Engineer: The target is a DUF3574 domain-containing protein from Acidobacteriota: MTSSITIELLVPLCDNEGTPFPDSAFASFEDLLVDLAGGFTRRGVVDGAWKAPDGAVYRDRSRLYAVQVPEPDASTVAATIDGEIRGRFRQLAAYLSLSRTLALAS

The starting nanobody, numbered sequentially along the chain, is: QVQLVESGGGLVQPGGSLRLSCAASRSLSNIVYVGWYRQAPGKERESVASHVVYGSPRYADSVKGRFTISRDNAKNTVYLQMNSLKPEDTAVYYCTTWDRFSREESWGQGTQVTVSS

Folding the sequences together gives this model.
């Protein structure tokens, strides 16, 4: 049995002023994911909503990606992805969800 | 963590105006929510105004039409323009930010606004 970690992550389509990031920004980030994790799955655009402490609702659209890495690498890869999303897409924090994936031997 | 510093408070007569400023230690263009709260002596802290990115500003009923929240990303500053001030607006005013992923709230130390004759 081979153990790996799936990292799901959100990348916003627009900056916080509503300006779309150029296609080259996503292409560059996707090249990073290939270099870092060996590949990615682009799962499409998703909508989100989040309630602020005063009840205001923040709504956004994001591109959802998944990558898989060997379990020993997951912490380092996730930390790198977190920093790259925050920097490239001008976010204070990034959404990452890590889950264990067991692959059946062939 | 965002550090926030409010300024612009002071003593003003009823009917007067003040503009509060809130300087942020992180780029405002990375921040999805800004807000102003106030706390009068003996009262609970209450939301006065807020703005989420892509949304319209929100205001407490008691300040609608008199207060305006805004931000200037180039100066990294959030503002609260307060017009037609009333004695009931006397409070310590706090600037706050929040992020939807970290769920962390950041708060300034507050600035005193006093409205009296």
């Amino acid at each position: 049995m081979t153990s790996s970690i799936t990292i799901e992550l959100l990348v916003p389509l627009c900056d916080n002023e509503g300006t779309p990031f150029p296609d080259s920004a996503f292409a560059s980030f996707e090249d990073l994911l290939v270099d870092l994790a060996g590949g990615f799955t682009r799962r499409g655009v998703v909508d989100g909503a989040w309630k602020a402490p005063d009840g205001a609702v923040y709504r956004d659209r994001s591109r959802l990606y998944a990558v898989q890495v060997p379990e020993p690498d997951a912490s380092t890869v996730a930390a790198t992805i977190d920093g790259e999303i925050r920097g490239r897409f001008r976010q204070l924090a990034a959404y990452l969800s890590l889950s264990r994936t067991l692959a059946l031997a062939s | 963590q965002v550090q926030l510093v409010e300024s612009g408070g002071g003593l003003v007569q009823p009917g007067g105006s003040l503009r509060l400023s809130c300087a942020a230690s992180r780029s405002l263009s990375n921040i999805v929510y800004v807000g102003w709260y106030r706390q009068a002596p003996g009262k609970e802290r209450e939301s006065v105004a807020s703005h989420v990115v892509y949304g319209s500003p929100r205001y407490a009923d008691s300040v609608k039409g008199r207060f305006t929240i805004s931000r200037d990303n180039a100066k990294n500053t959030v503002y609260l323009q307060m017009n037609s001030l009333k004695p009931e607006d006397t409070a310590v005013y706090y600037c706050t930010t929040w992020d939807r992923f970290s769920r962390e709230e950041s708060w300034g130390q507050g600035t005193q606004v006093t409205v009296s004759s």

Analyst: Every structure and binding outcome here is a prediction from a modeled interface, not a measurement.

Engineer: The first mutant is N30G+V53T+W98Y. The binder's N30 touches target R90, Q91 and L92, V53 touches N16 and Y58, and W98 lies along W50 through P53. Does this reduce affinity?

Analyst: Yes, predicted affinity decreases. G30 only grazes the target, T53 hydrogen-bonds to the N16 backbone, and Y98 loses K51 and A52. Reduced packing may be responsible, but no single mutation can be blamed.

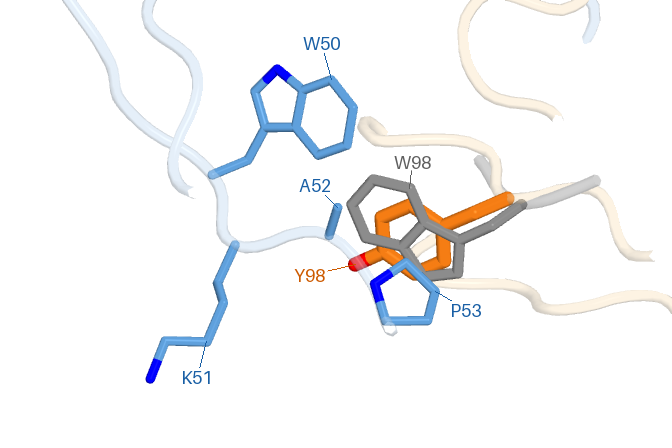
W98Y beside target W50 through P53, with the old side chain gray, the new one orange and the target's residues blue. Each close-up shows one of several predicted models, with close polar atoms joined by dashes; the text counts only contacts that most of the models share.

Engineer: The binder's R58, in CDR2, hydrogen-bonds to the backbone of target D54 and rests on A56. Is R58I neutral?

Analyst: No, it's predicted to be strongly detrimental. Isoleucine scarcely reaches either residue, and binder Y33 also loses its hydrogen bond to D54. In this parent sequence, the arginine may help hold that loop.

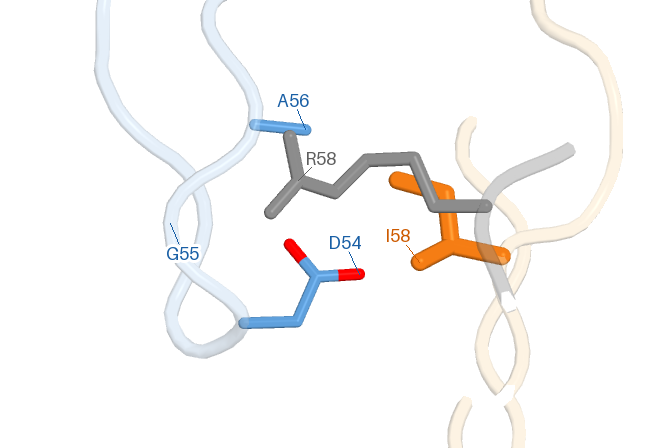
R58I beside target D54, G55 and A56.

Engineer: The binder's F101, in CDR3, contacts target L10, W50 and A93 through Y95. With F101I as the only difference, would binding remain the same?

Analyst: No, it is expected to decrease. Isoleucine keeps A93 through Y95 but loses L10 and W50. A broad ring probably covers this hydrophobic patch better.

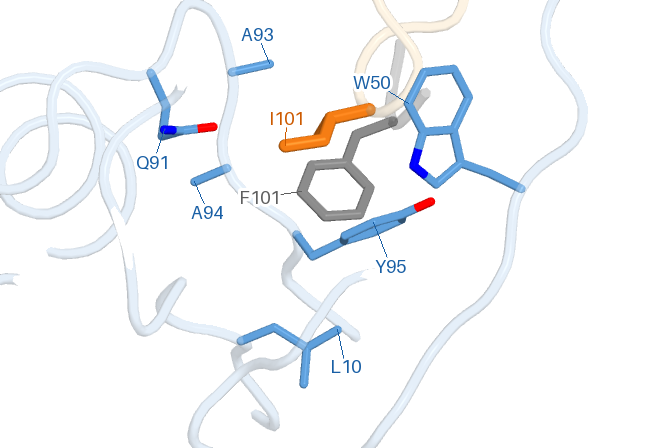
F101I with target L10, W50 and A93 through Y95.

Engineer: In CDR2, S50 hydrogen-bonds to target D54 and V52 touches Y58. Y54 bonds to the D15 backbone and touches N16, G18 and Y58. Does S50N+V52W+Y54F reduce affinity?

Analyst: Yes, predicted affinity falls sharply, and no reliable complex emerges. Crowding by tryptophan or lost hydrogen bonds could contribute, but these can't be separated.

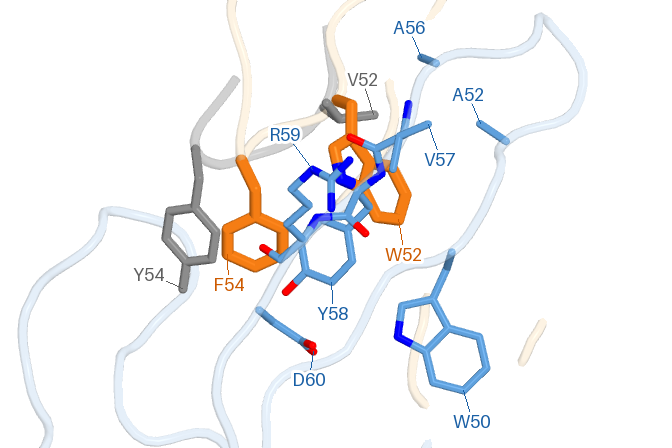
Y54F and V52W, overlaid on the parent's pose, near target W50 and A56 through D60.

Engineer: Is V53T alone neutral? The binder's valine sits against target N16 and Y58.

Analyst: No, it's modeled as very detrimental. Threonine gains a hydrogen bond to the N16 backbone, but the binder's Y33 and Y54 lose theirs to D54 and D15. The new polar contact may shift the loop at the expense of others.

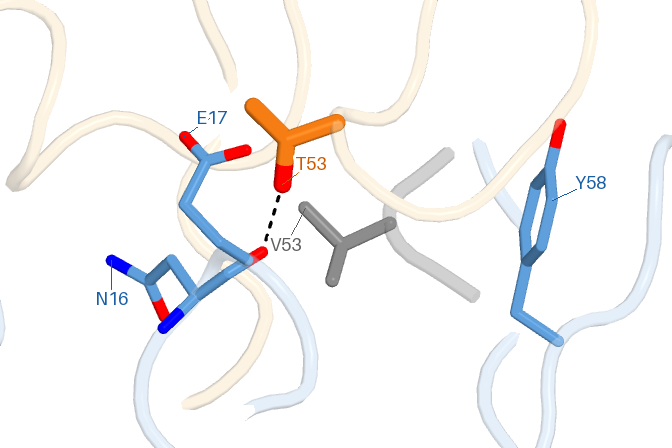
V53T with target N16, E17 and Y58.

Engineer: The binder's N30 contacts target R90 through L92, V32 touches Y58, and W98 covers W50 through P53. Would binding remain the same with N30R+V32I+W98R?

Analyst: No, it's predicted to drop steeply, with no trustworthy pose. Arginine near target R90 might be repelled, and arginine at 98 removes an aromatic surface, though neither explanation is isolated.

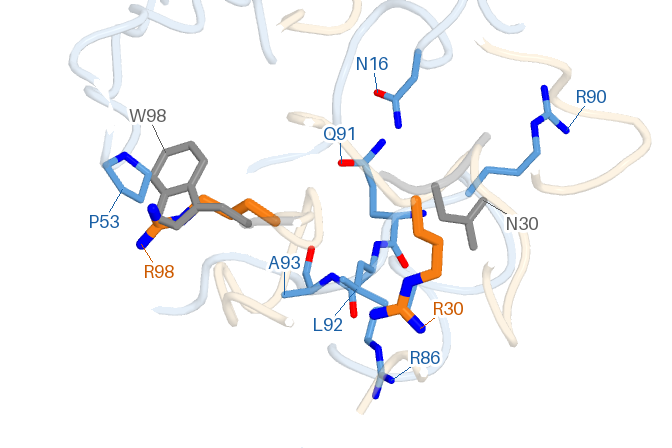
N30R and W98R, overlaid on the parent's pose, near target P53, R86 and R90 through A93.

Engineer: The binder's N30, in CDR1, touches target R90 and Q91 and forms a backbone hydrogen bond with L92. Does N30Y reduce affinity?

Analyst: No, predicted affinity increases, and this becomes the parent sequence. Tyrosine gives up that bond but lies against R90, Q91 and L92, while binder S47 gains a bond to D54. The ring likely buries more of the nonpolar parts of these side chains.

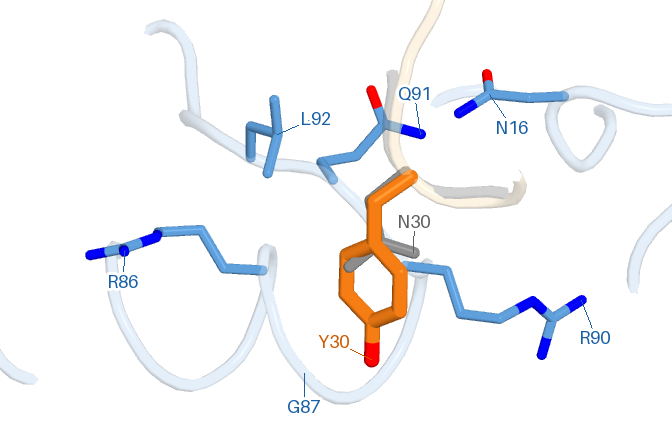
N30Y with target R90, Q91 and L92.

Engineer: Binder Y30 now covers that stretch, and W98 covers target W50 through P53. R100 touches W50 and Y58, bonds to Q91 and forms a salt bridge with D60. Is Y30G+W98Y+R100E neutral?

Analyst: No, it's predicted to be highly detrimental, and the binding pose is uncertain. Glutamate would face the like-charged D60, a plausible penalty, but the ring at 30 disappears too.

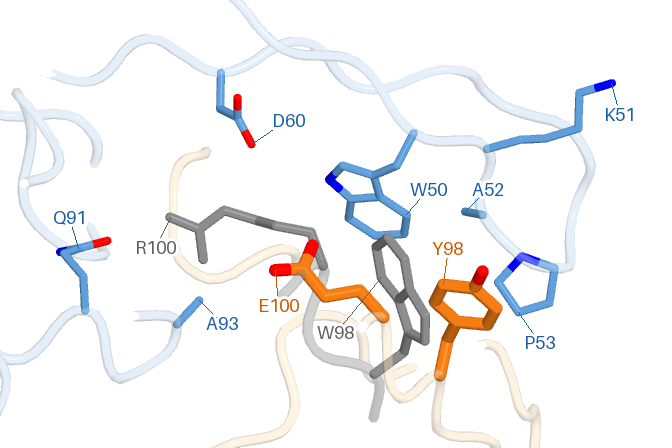
W98Y and R100E with target W50 through P53, D60 and Q91.

Engineer: Binder Y30 rests on target R90 through L92, V53 is near N16, and E105 touches P53. Would binding remain the same with Y30S+V53F+E105W?

Analyst: No, a large decrease is predicted, without a dependable pose. Losing the tyrosine's packing may matter, but so might either added ring.

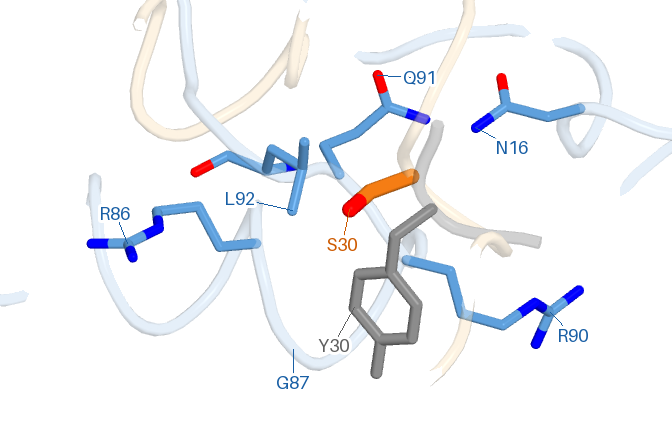
Y30S, overlaid on the parent's pose, near target R90, Q91 and L92.

Engineer: The binder's V52 touches target V57 and Y58. Does V52S reduce affinity?

Analyst: No, modeled affinity rises, so V52S joins N30Y in the parent sequence. Serine keeps only Y58, but binder Y33 gains P53 and Y58, and V32 moves from Y58 to W50. A smaller residue may let its neighbors settle closer.

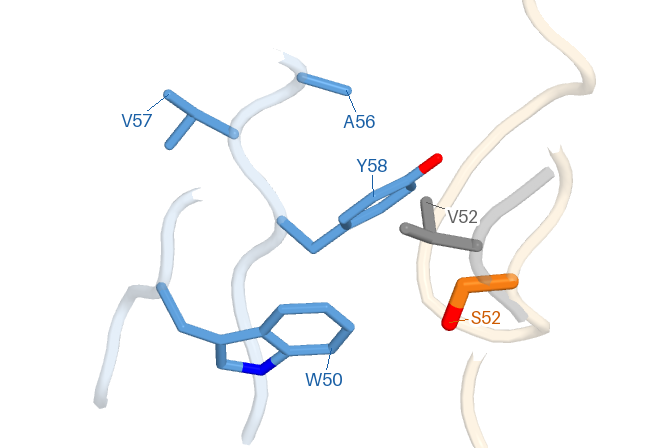
V52S with target W50, V57 and Y58.

Engineer: The binder's I31 only brushes target N16 and L92. Is I31T neutral?

Analyst: No, it's predicted to be severely detrimental, leaving no credible pose. Such faint contacts don't explain that. The isoleucine may support the shape of CDR1.

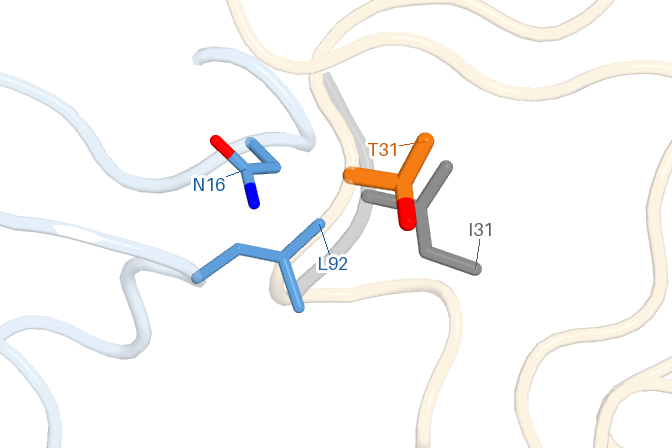
I31T with target N16 and L92.

Engineer: The binder's W98 currently contacts target W50, A52 and P53. With W98F as the only difference, would binding remain the same?

Analyst: Yes, it's expected to stay about the same, and the parent sequence is unchanged. Phenylalanine reaches the same residues, so a smaller ring seems sufficient.

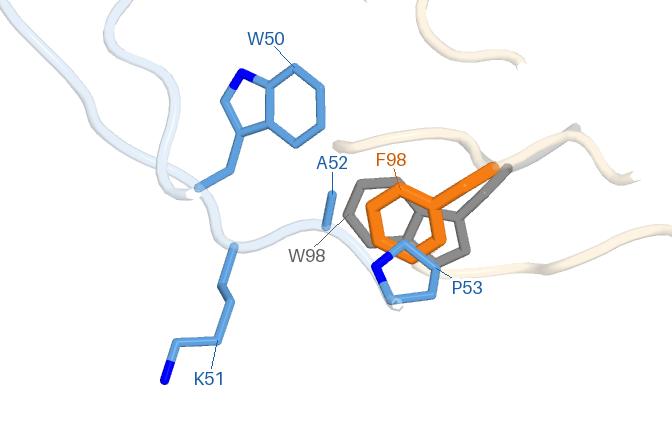
W98F beside target W50 through P53.

Engineer: The binder's V32 lies against target W50. Does V32H reduce affinity?

Analyst: No, predicted affinity holds steady, and the mutation isn't kept. Histidine also rests on W50, suggesting some tolerance here.

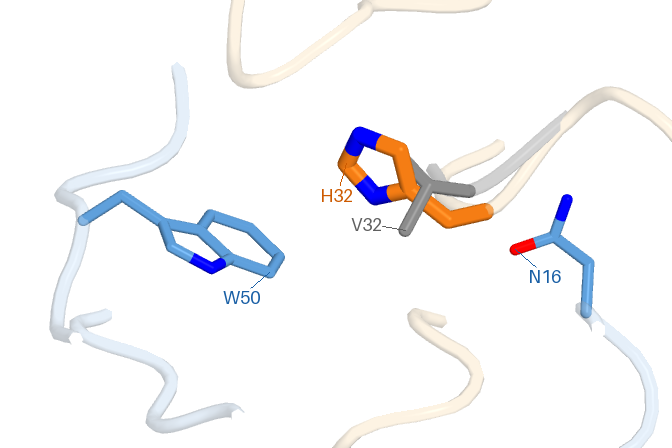
V32H with target N16 and W50.

Engineer: Binder Y30 covers target R90 through L92 and has a backbone-mediated hydrogen bond with N16. Is Y30D neutral?

Analyst: No, it's strongly detrimental in the prediction. Aspartate keeps the N16 bond and restores the backbone bond with L92, but loses the packing. Even near target R90, ring surface seems worth more than negative charge.

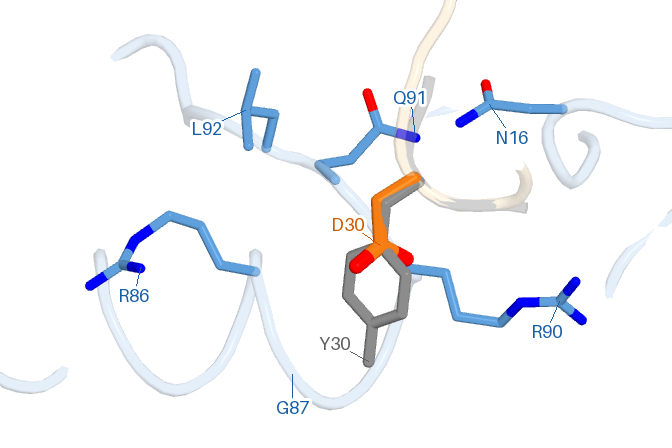
Y30D with target N16, R86 and R90 through L92.

Engineer: In this parent sequence, R58 touches only target A56, W98 contacts W50, A52 and P53, and F101 contacts A93 through Y95. Would binding remain the same with R58I+W98F+F101Y?

Analyst: No, it's predicted to increase, and all three mutations carry forward. Both rings keep their partners, while I58 grazes A56 and Y58. Binder Y33 and S52 gain W50, and framework Y37 bonds to the D54 backbone. No one mutation earns the credit. R58I may be tolerable now because the arginine had already lost its bond to D54.

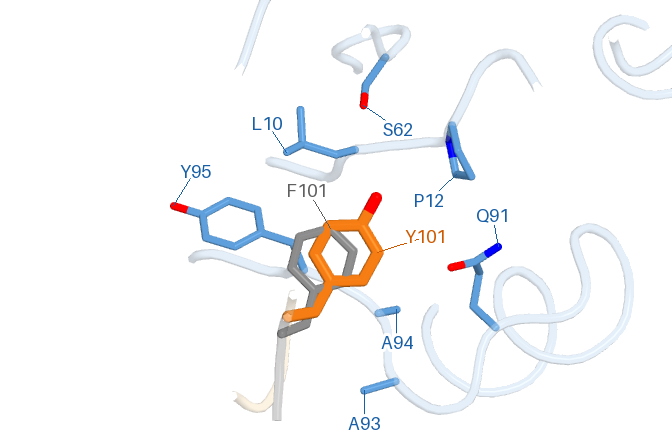
F101Y with target L10, P12, S62 and A93 through Y95.

Engineer: The binder's V53 now touches target N16 and E17. Does V53Y reduce affinity?

Analyst: No, computed affinity is about level, so valine stays. Tyrosine meets the same residues, and its extra bulk apparently adds little.

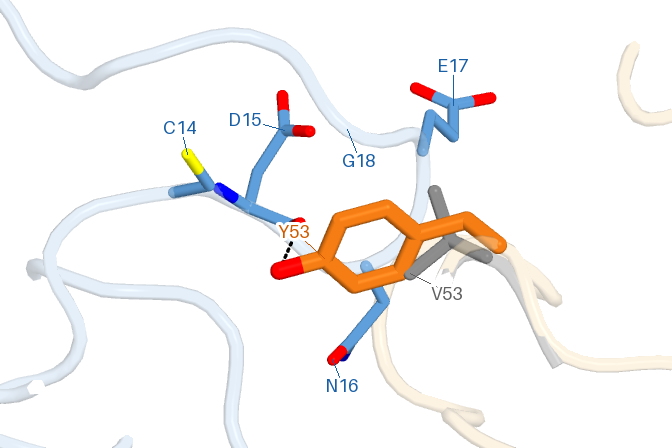
V53Y beside target C14 through G18.

Engineer: Binder Y54 lies on target Y58 and D60, R100 touches W50 and pairs with D60, and Y101 covers A93 through Y95. Is Y54N+R100L+Y101L neutral?

Analyst: No, it's predicted to be very detrimental, with no convincing pose. Aromatic surface and the salt-bridging charge vanish together, so their shares are unknown.

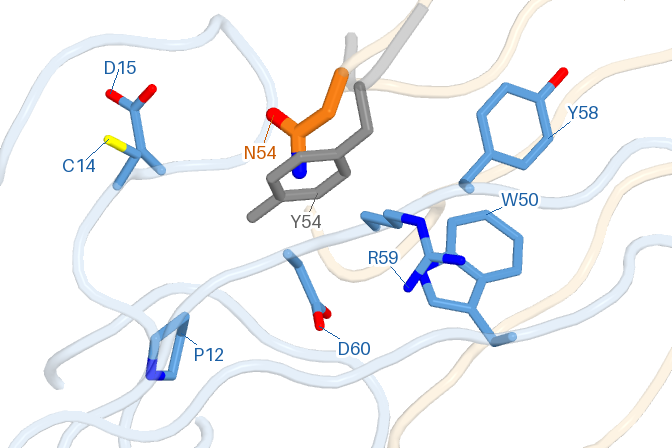
Y54N, overlaid on the parent's pose, near target W50, Y58 and D60.

Engineer: Which design comes out best?

Analyst: N30Y+V52S+R58I+W98F+F101Y, with a confidently modeled interface and predicted binding far better than the start: QVQLVESGGGLVQPGGSLRLSCAASRSLSYIVYVGWYRQAPGKERESVASHSVYGSPIYADSVKGRFTISRDNAKNTVYLQMNSLKPEDTAVYYCTTFDRYSREESWGQGTQVTVSS

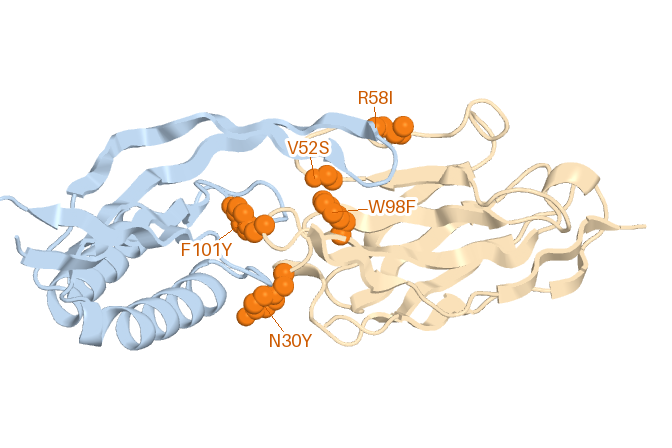
The final complex, with the target pale blue, the binder pale orange and the mutated side chains as orange spheres.

Engineer: What does this target want from a binder?

Analyst: The predictions favor aromatic cover on several patches: tyrosine at binder position 30 over target R90 through L92, phenylalanine or tryptophan at 98 over W50, A52 and P53, and an aromatic at 101 over A93 through Y95. They also favor a small serine at 52, beside target W50 and Y58.

Around these, the binder's Y33, Y37 and S50 hydrogen-bond to target D54, S29 and N73 bond to N16 and E17, Y54 lies on Y58, and R100 pairs with D60. These look worth preserving, though none is tested alone.

The predictions argue against aspartate at 30, threonine at 31 or 53, and isoleucine at 101. Position 58 seems to depend on context, with replacement costly while its arginine bonds to D54.